# Substitutions in a minibinder directed at sporulation protein YqfC

The target was sporulation protein YqfC from Eubacteriales.

Target sequence: MKKNKTKNILIKSIKKGLTEGIELPNEIVLNIPLITIIGKNKIVIENFKNIVQYSNENIKVNTSCGIFEIVGKSLFLKELNKNKILIKGILKQFEFM

Starting binder sequence: DLRFKYNLGFVTIEFRSSPDGEPPFNVILNPNLKLSPKEKKKVLKKARKAVKKFIKEGDLSDDEIEALEQIIEFLDFLIAQ

Co-folded model of the target and the binder:
């Protein structure tokens, strides 16, 4: 069992408050990827670092939380703005690698 | 089927013809290369030029042109970053 009783409890409380509240610095909040899945045919990714792979069946997006992989068919990637992309297609699977 | 492969280190592009369904393409980026933003843009522009030349010189179906234009749109997105 991982045990950092006093330090772990304090750090967990601070991180939970920062994640749920508006006390987080904008830079930290903007650095964390926001991934929105709409039905079975759209994924919007905000605050990604860069794209690693783009094909009709596989898209890999590097983020602060790791590489996010989308597997599907007829995948199409469109930029919505500088930090926001839209992935459309038949979505089969997605996961952080 | 018609094949295009262009490897510039930072970016690798593959494109294949498919008699049934969507022409397969794959663009791979190597984020571990230590290139400046200017050097990355230069390589991406070179890749874009090669894809545009392939479209102009190829005997391509409408589906194949659409897939290659998807690659160009993606390269333009990368260049604008």
């Amino acid at each position: 069992m991982k045990k950092n009783k006093t330090k772990n409890i304090l750090i967990k409380s601070i991180k939970k408050g920062l994640t749920e509240g508006i006390e987080l610095p904008n830079e930290i909040v903007l650095n964390i990827p926001l991934i929105t899945i709409i039905g079975k045919n759209k994924i919007v990714i905000e605050n990604f670092k860069n794209i690693v792979q783009y094909s009709n069946e596989n898209i890999k997006v590097n983020t602060s939380c790791g590489i996010f992989e989308i597997v599907g068919k007829s995948l199409f990637l469109k930029e919505l703005n500088k930090n926001k992309i839209l992935i459309k297609g038949i979505l089969k699977q997605f996961e952080f690698m | 089927d018609l094949r295009f492969k262009y490897n510039l280190g930072f970016v690798t592009i593959e494109f294949r013809s498919s008699p049934d369904g969507e022409p397969p393409f794959n663009v791979i980026l190597n984020p571990n290369l230590k290139l400046s933003p200017k050097e990355k843009k230069k390589v991406l522009k070179k890749a874009r030029k090669a894809v545009k030349k392939f479209i102009k010189e190829g005997d391509l179906s409408d589906d194949e042109i659409e897939a290659l234009e998807q690659i160009i749109e993606f390269l333009d997105f990368l260049i604008a970053q």

Nothing was measured experimentally; all structures and binding effects were computational predictions.

(1) The first step made Phe25→His/Asn26→Tyr in the binder's third strand. Phe25 had rested against target Tyr54, Ser55 and Asn56, and Asn26 had hydrogen-bonded to target Gln53. Compared with the parent sequence, meaning the best design at that point, the computed effect on binding was strongly negative, and the pair was discarded. No reliable bound structure emerged. A more polar ring at 25 or added bulk at 26 could have been responsible.

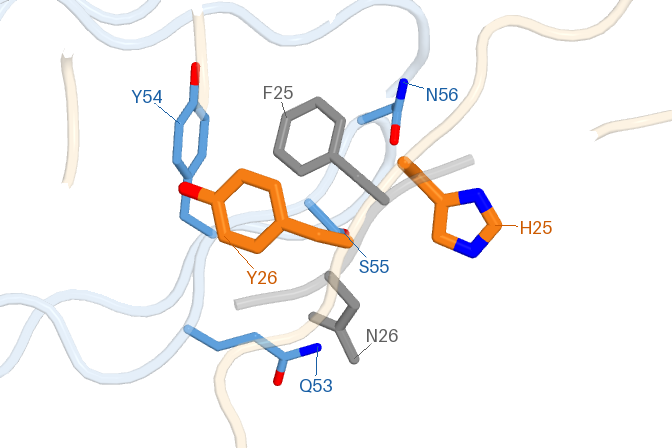
Phe25→His/Asn26→Tyr overlaid on the parent pose near target Gln53, Tyr54, Ser55 and Asn56, with old side chains gray, new ones orange and target residues blue. In every panel, a dashed line is a polar contact in that particular model; only those that persist from model to model count as bonds in the text.

(2) Pro31→Gln/Phe77→Tyr altered a loop proline that had grazed target Asn50 and a second-helix ring that had contacted target Phe48, Glu79 and Ile85. Carrying both, the design was predicted to bind more strongly, and it became the parent sequence. Gln31 hydrogen-bonded to target Asn50 and lay against Val52, while Tyr77 met target Leu80 and Asn81. These gains apparently outweighed losses elsewhere, including the hydrogen bond from binder Gln70 to target Tyr54, although neither substitution could be credited alone.

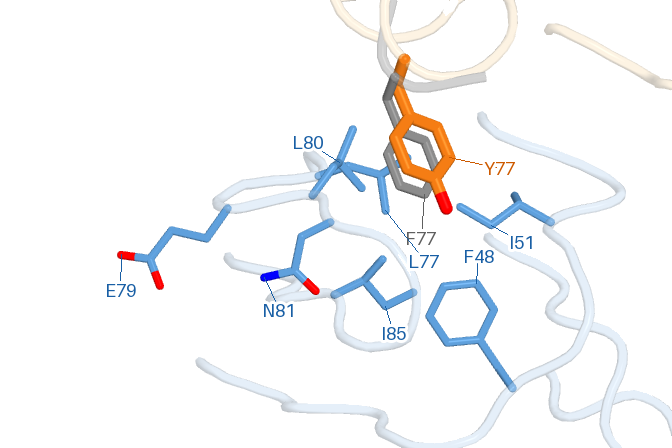
Phe77→Tyr among target Phe48, Glu79, Leu80, Asn81 and Ile85.

(3) Phe25→Met replaced the ring lying along target Tyr54, Ser55 and Asn56. Judged against the parent sequence, it conferred diminished predicted binding and was dropped. Methionine reached the same residues and added a backbone-to-backbone hydrogen bond with target Asn56, but binder Pro23 lost its bond to that residue. A flat, rigid ring probably covered this surface better than a flexible chain.

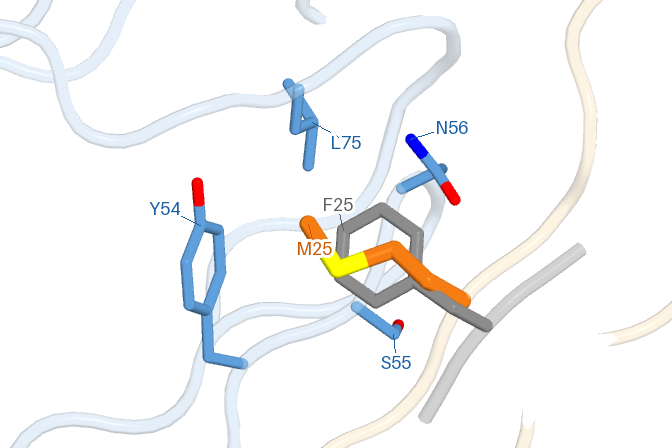
Phe25→Met beside target Tyr54, Ser55, Asn56 and Leu75.

(4) Phe74→Ile changed a second-helix residue that had nestled against target Ile51, Tyr54 and Leu77. It yielded a much looser binder in the prediction and was rejected. The complex could not be modelled with confidence. Isoleucine is hydrophobic, but its shorter, β-branched side chain may have failed to reach into this patch.

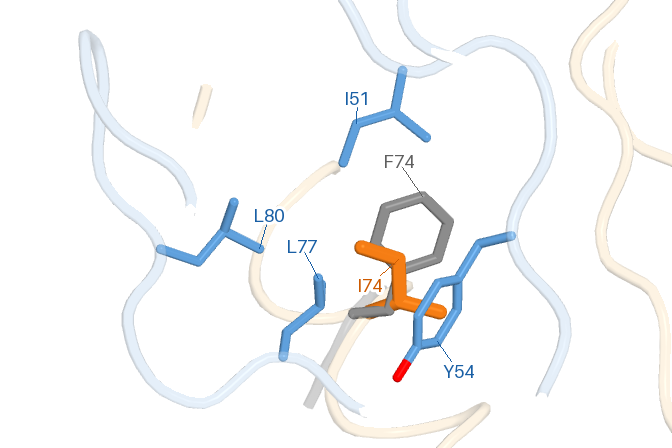
Phe74→Ile facing target Ile51, Tyr54, Leu77 and Leu80.

(5) Phe25→Arg put a positive charge where the ring had met target Tyr54, Ser55 and Asn56. Binding was expected to be far weaker than that of the parent sequence, which was retained. No dependable pose was available to inspect, but the milder penalty for methionine suggested that nonpolar character mattered here in addition to shape.

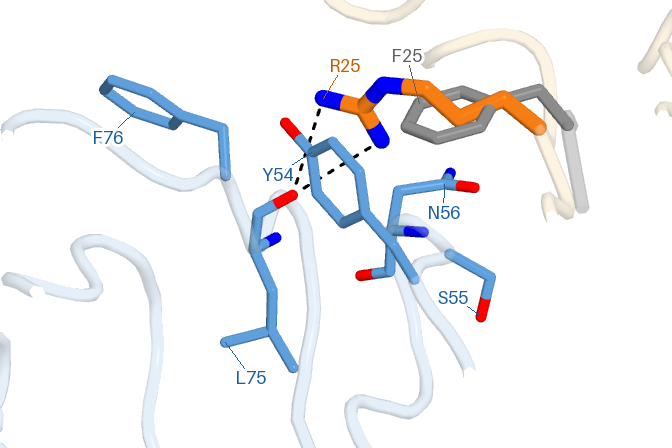
Phe25→Arg near target Tyr54, Ser55, Asn56 and Phe76.

(6) Gln31→Ile removed the loop amide that had hydrogen-bonded to target Asn50 and touched Val52. The variant's predicted affinity came out far behind the parent's, and it was set aside. Its placement on the target was uncertain. Isoleucine's side chain cannot form hydrogen bonds, so loss of the polar link was a plausible cause.

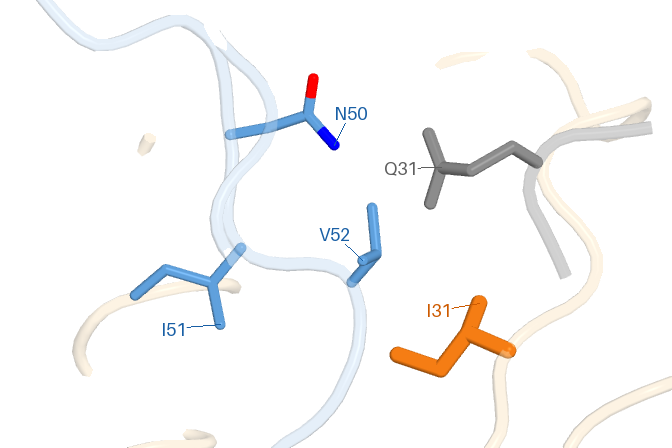
Gln31→Ile overlaid on the parent pose beside target Asn50, Ile51 and Val52.

(7) Gln70→Arg lengthened a second-helix residue that by then only brushed target Tyr54, Leu75 and Phe76. The computed comparison with the parent sequence was positive for binding, and the substitution was carried forward. Arg70 settled against target Phe76, possibly gaining a cation–π interaction, the attraction between a positive group and the face of an aromatic ring.

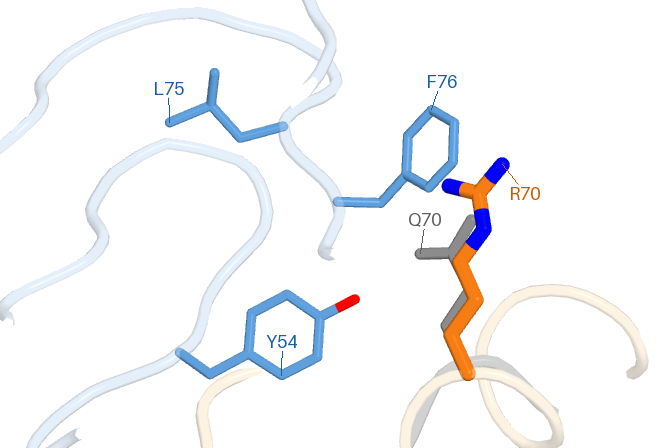
Gln70→Arg next to target Tyr54, Leu75 and Phe76.

(8) Ile28→Asn/Tyr77→Met changed both strand and helix. Ile28 had leaned on target Gln53, while Tyr77 had contacted target Leu80 and Asn81, hydrogen-bonding to the latter's backbone. With this pair, the design was predicted to bind much like the parent sequence, which stayed in place. Asn28 scarcely reached the target, but Met77 met target Leu77 and Leu80, and binder Leu78 also reached Leu80. New hydrophobic packing may have offset the losses.

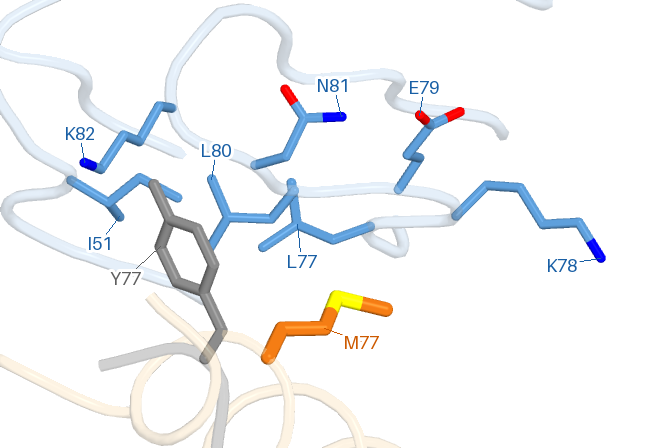
Tyr77→Met among target Ile51, Leu77, Leu80 and Asn81.

(9) Phe74→Asp exchanged the ring against target Ile51, Tyr54 and Leu77 for a short acid. Relative to the parent sequence, it greatly diminished modelled binding and was discarded. No convincing bound arrangement was found. Aspartate presumably left the hydrophobic patch unfilled, and burying its charge would have carried a further cost.

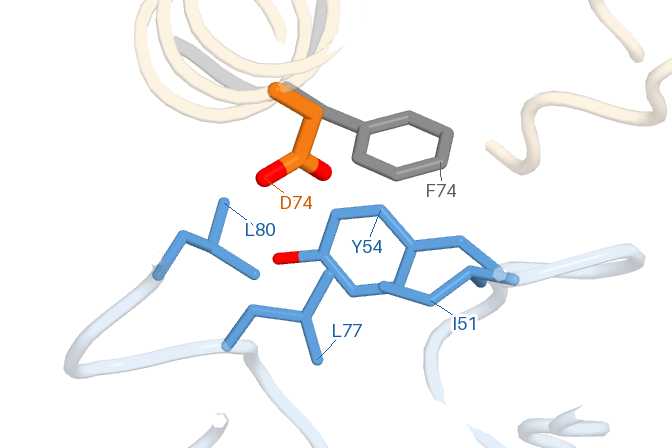
Phe74→Asp overlaid on the parent pose at target Ile51, Tyr54, Leu77 and Leu80.

(10) Asp20→Gly removed a loop side chain that had made no persistent contact with the target. It yielded a binder predicted to be roughly equivalent to the parent sequence and was not adopted. Glycine formed no lasting contact either, consistent with a position outside the interface.

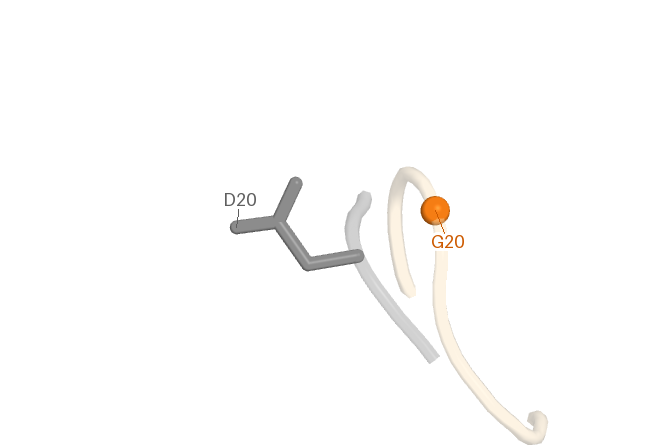
Asp20→Gly, with no target residue near enough to be drawn.

(11) Leu29→Ala/Gln31→Asn shortened two side chains. Leu29 had paired through its backbone with target Val52, and Gln31 had engaged target Asn50 and Val52. Expected binding was far weaker than the parent's, so neither was kept. Ala29 preserved the backbone bond, but Asn31 hardly reached Asn50. Binder Tyr77 also lost its bond to target Asn81 while gaining contact with Phe48. The shorter amide may have lacked reach, although loss of the leucine could also have contributed.

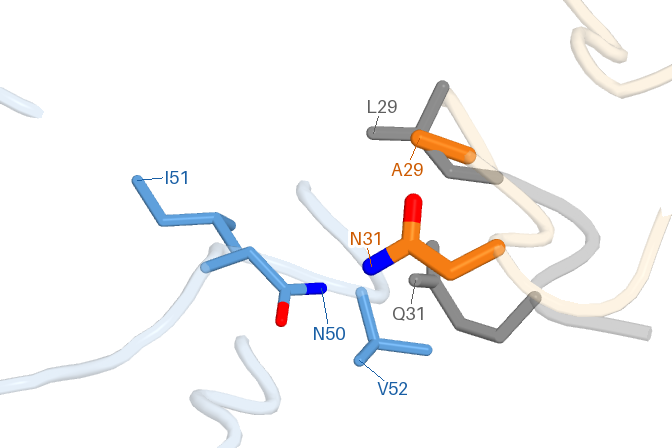
Leu29→Ala/Gln31→Asn alongside target Asn50, Ile51 and Val52.

(12) Arg70→Met replaced the charged side chain on target Phe76 with a neutral one. Set against the parent sequence, its computed affinity came out behind, and arginine stayed. Methionine still touched Phe76, which suggested that arginine's charged group contributed something beyond simple packing.

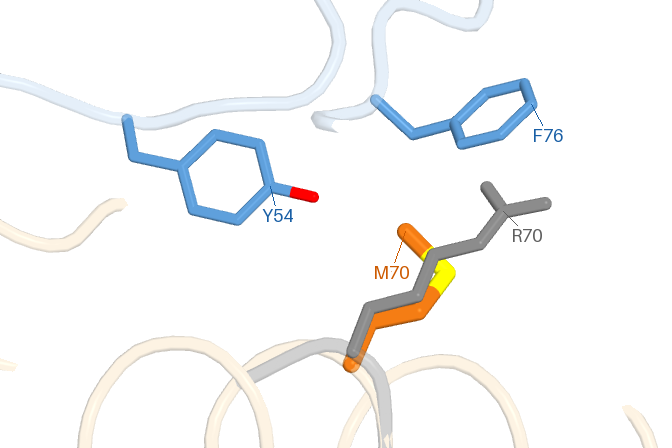
Arg70→Met beside target Tyr54 and Phe76.

(13) Asn26→Gln extended a strand residue that had hydrogen-bonded to target Gln53 and rested on Ser55. The calculated effect on binding was negative, and the parent sequence was retained. Both local contacts survived, but binder Phe74 lost target Leu77, and binder Tyr77 traded its packing on target Leu80 and its bond to Asn81 for contacts with Ile51 and Glu79. The extra methylene may have shifted how the whole binder sat.

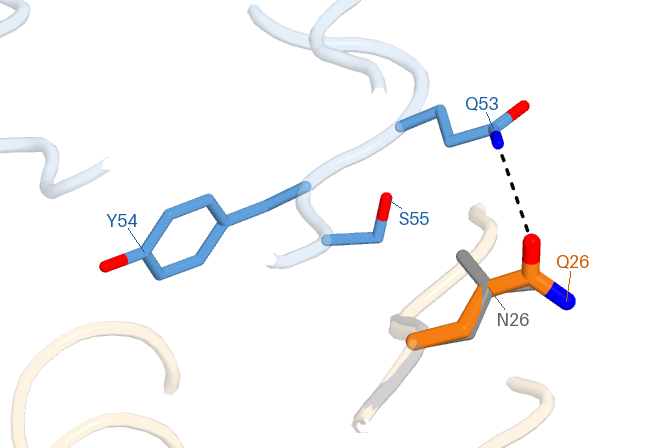
Asn26→Gln opposite target Gln53, Tyr54 and Ser55.

(14) Pro24→Lys changed a third-strand residue that had only skimmed target Asn56. Carrying lysine, the binder was predicted to be stronger than the parent sequence and replaced it. Lys24 formed a salt bridge with target Glu57, while binder Glu22 ceased to pack against target Asn56. Pairing opposite charges at this target loop was the likeliest source of the gain.

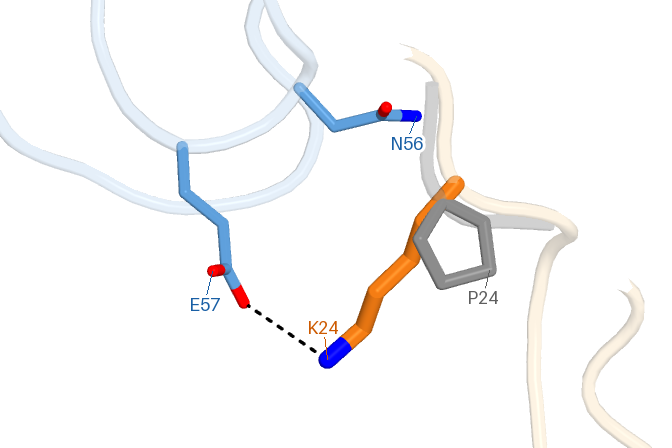
Pro24→Lys near target Asn56 and Glu57.

(15) Pro23→Leu/Phe74→Tyr altered a loop residue whose backbone had bonded to target Asn56, together with the ring then contacting target Ile51, Tyr54, Leu77 and Leu80. Judged against the parent sequence, the pair sharply reduced predicted binding and was rejected. Both positions kept their partners, and although binder Glu22 lost a hydrogen bond to target Ser74, Lys24 and Phe25 gained interactions. The contacts therefore did not explain so large a decline. A buried hydroxyl and a loosened loop were both possible causes.

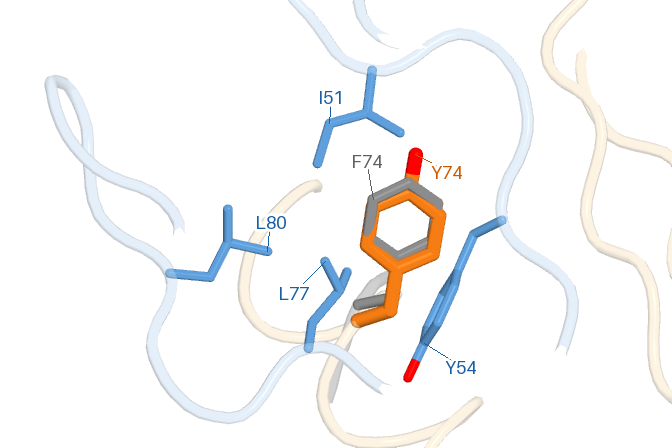
Phe74→Tyr among target Ile51, Tyr54, Leu77 and Leu80.

(16) Arg70→Gly/Phe74→Met replaced the helix residues covering target Phe76 and the patch of Ile51, Tyr54, Leu77 and Leu80, respectively. Together they yielded a far looser binder in the model and were dropped. Met74 reached the whole patch, but Gly70 made no stable contact. Binder Phe25 picked up target Phe76, and Gln31 lost target Val52. Glycine may have both removed a useful contact and destabilized the helix, although this step alone could not apportion the loss.

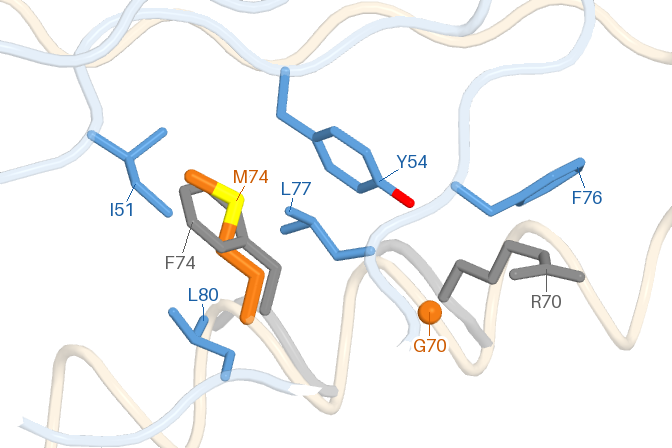
Arg70→Gly/Phe74→Met facing target Ile51, Tyr54, Phe76, Leu77 and Leu80.

(17) Phe74→Met was then made alone, at the same hydrophobic patch. Binding was expected to be on par with that of the parent sequence, which kept its phenylalanine. Met74 contacted target Ile51, Tyr54 and Leu77 but not Leu80, and binder Ile28 lost target Gln53. A long, unbranched nonpolar chain apparently served where isoleucine had not. This also implicated Arg70→Gly in the preceding decline.

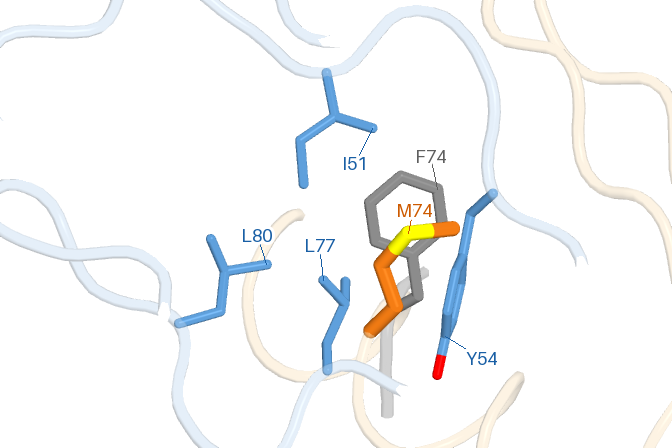
Phe74→Met beside target Ile51, Tyr54, Leu77 and Leu80.

(18) Glu73→Phe placed a ring at a second-helix position that had lacked any consistent target contact. Its predicted affinity came out ahead of the parent's, and the substitution was kept. Phe73 lay against target Leu77 and Leu80, probably extending the hydrophobic surface buried by binder Phe74 and Tyr77 in a way that glutamate could not.

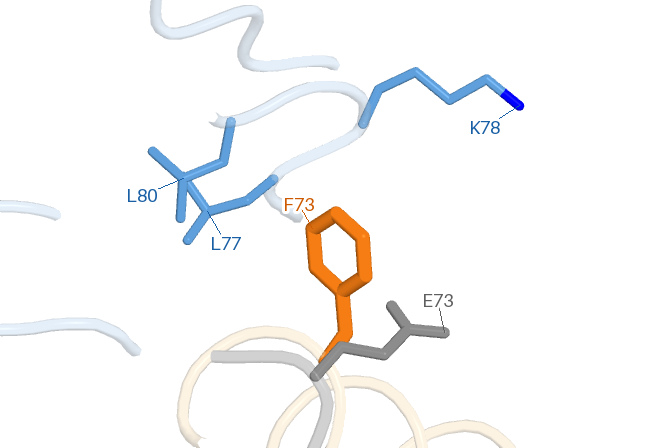
Glu73→Phe next to target Leu77, Lys78 and Leu80.

The best design overall carried Pro24→Lys/Pro31→Gln/Gln70→Arg/Glu73→Phe/Phe77→Tyr. It was predicted to bind far better than the starting design, with a confidently modelled interface.

Final binder sequence: DLRFKYNLGFVTIEFRSSPDGEPKFNVILNQNLKLSPKEKKKVLKKARKAVKKFIKEGDLSDDEIEALERIIFFLDYLIAQ

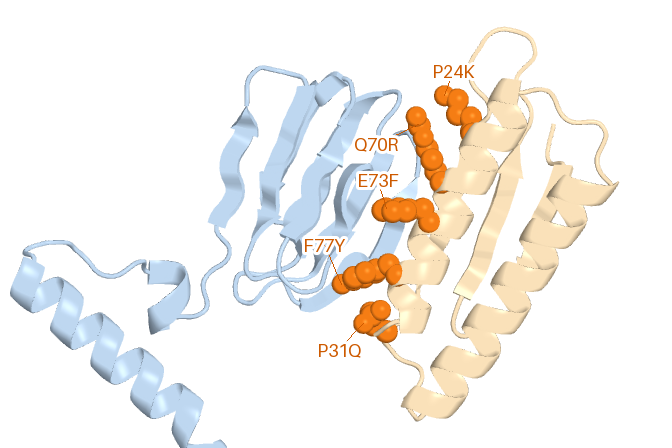
The final complex, with the target pale blue, the binder pale orange and side chains that differ from the start as orange spheres.

The predictions favored a binder that engaged YqfC with both a strand and a helix. Along the strand, binder Val27 and Leu29 paired with the backbone of target Tyr54 and Val52. Around this pairing, the preferred side chains were a positive charge at 24 for target Glu57, a nonpolar ring at 25 over target Tyr54 to Asn56, a short amide at 26 for target Gln53, and a longer amide at 31 for target Asn50.

On the helix, the predictions favored arginine at 70 against target Phe76, phenylalanine at 73 over target Leu77 and Leu80, and phenylalanine or methionine at 74 against target Ile51, Tyr54 and Leu77. Tyrosine at 77 bordered this patch, although it was never varied alone. The substitutions to avoid were arginine or methionine at 25, glutamine at 26, isoleucine at 31, methionine or glycine at 70, and isoleucine or aspartate at 74. Tyrosine at 74 and asparagine at 31 remained suspect, having been tried only in pairs.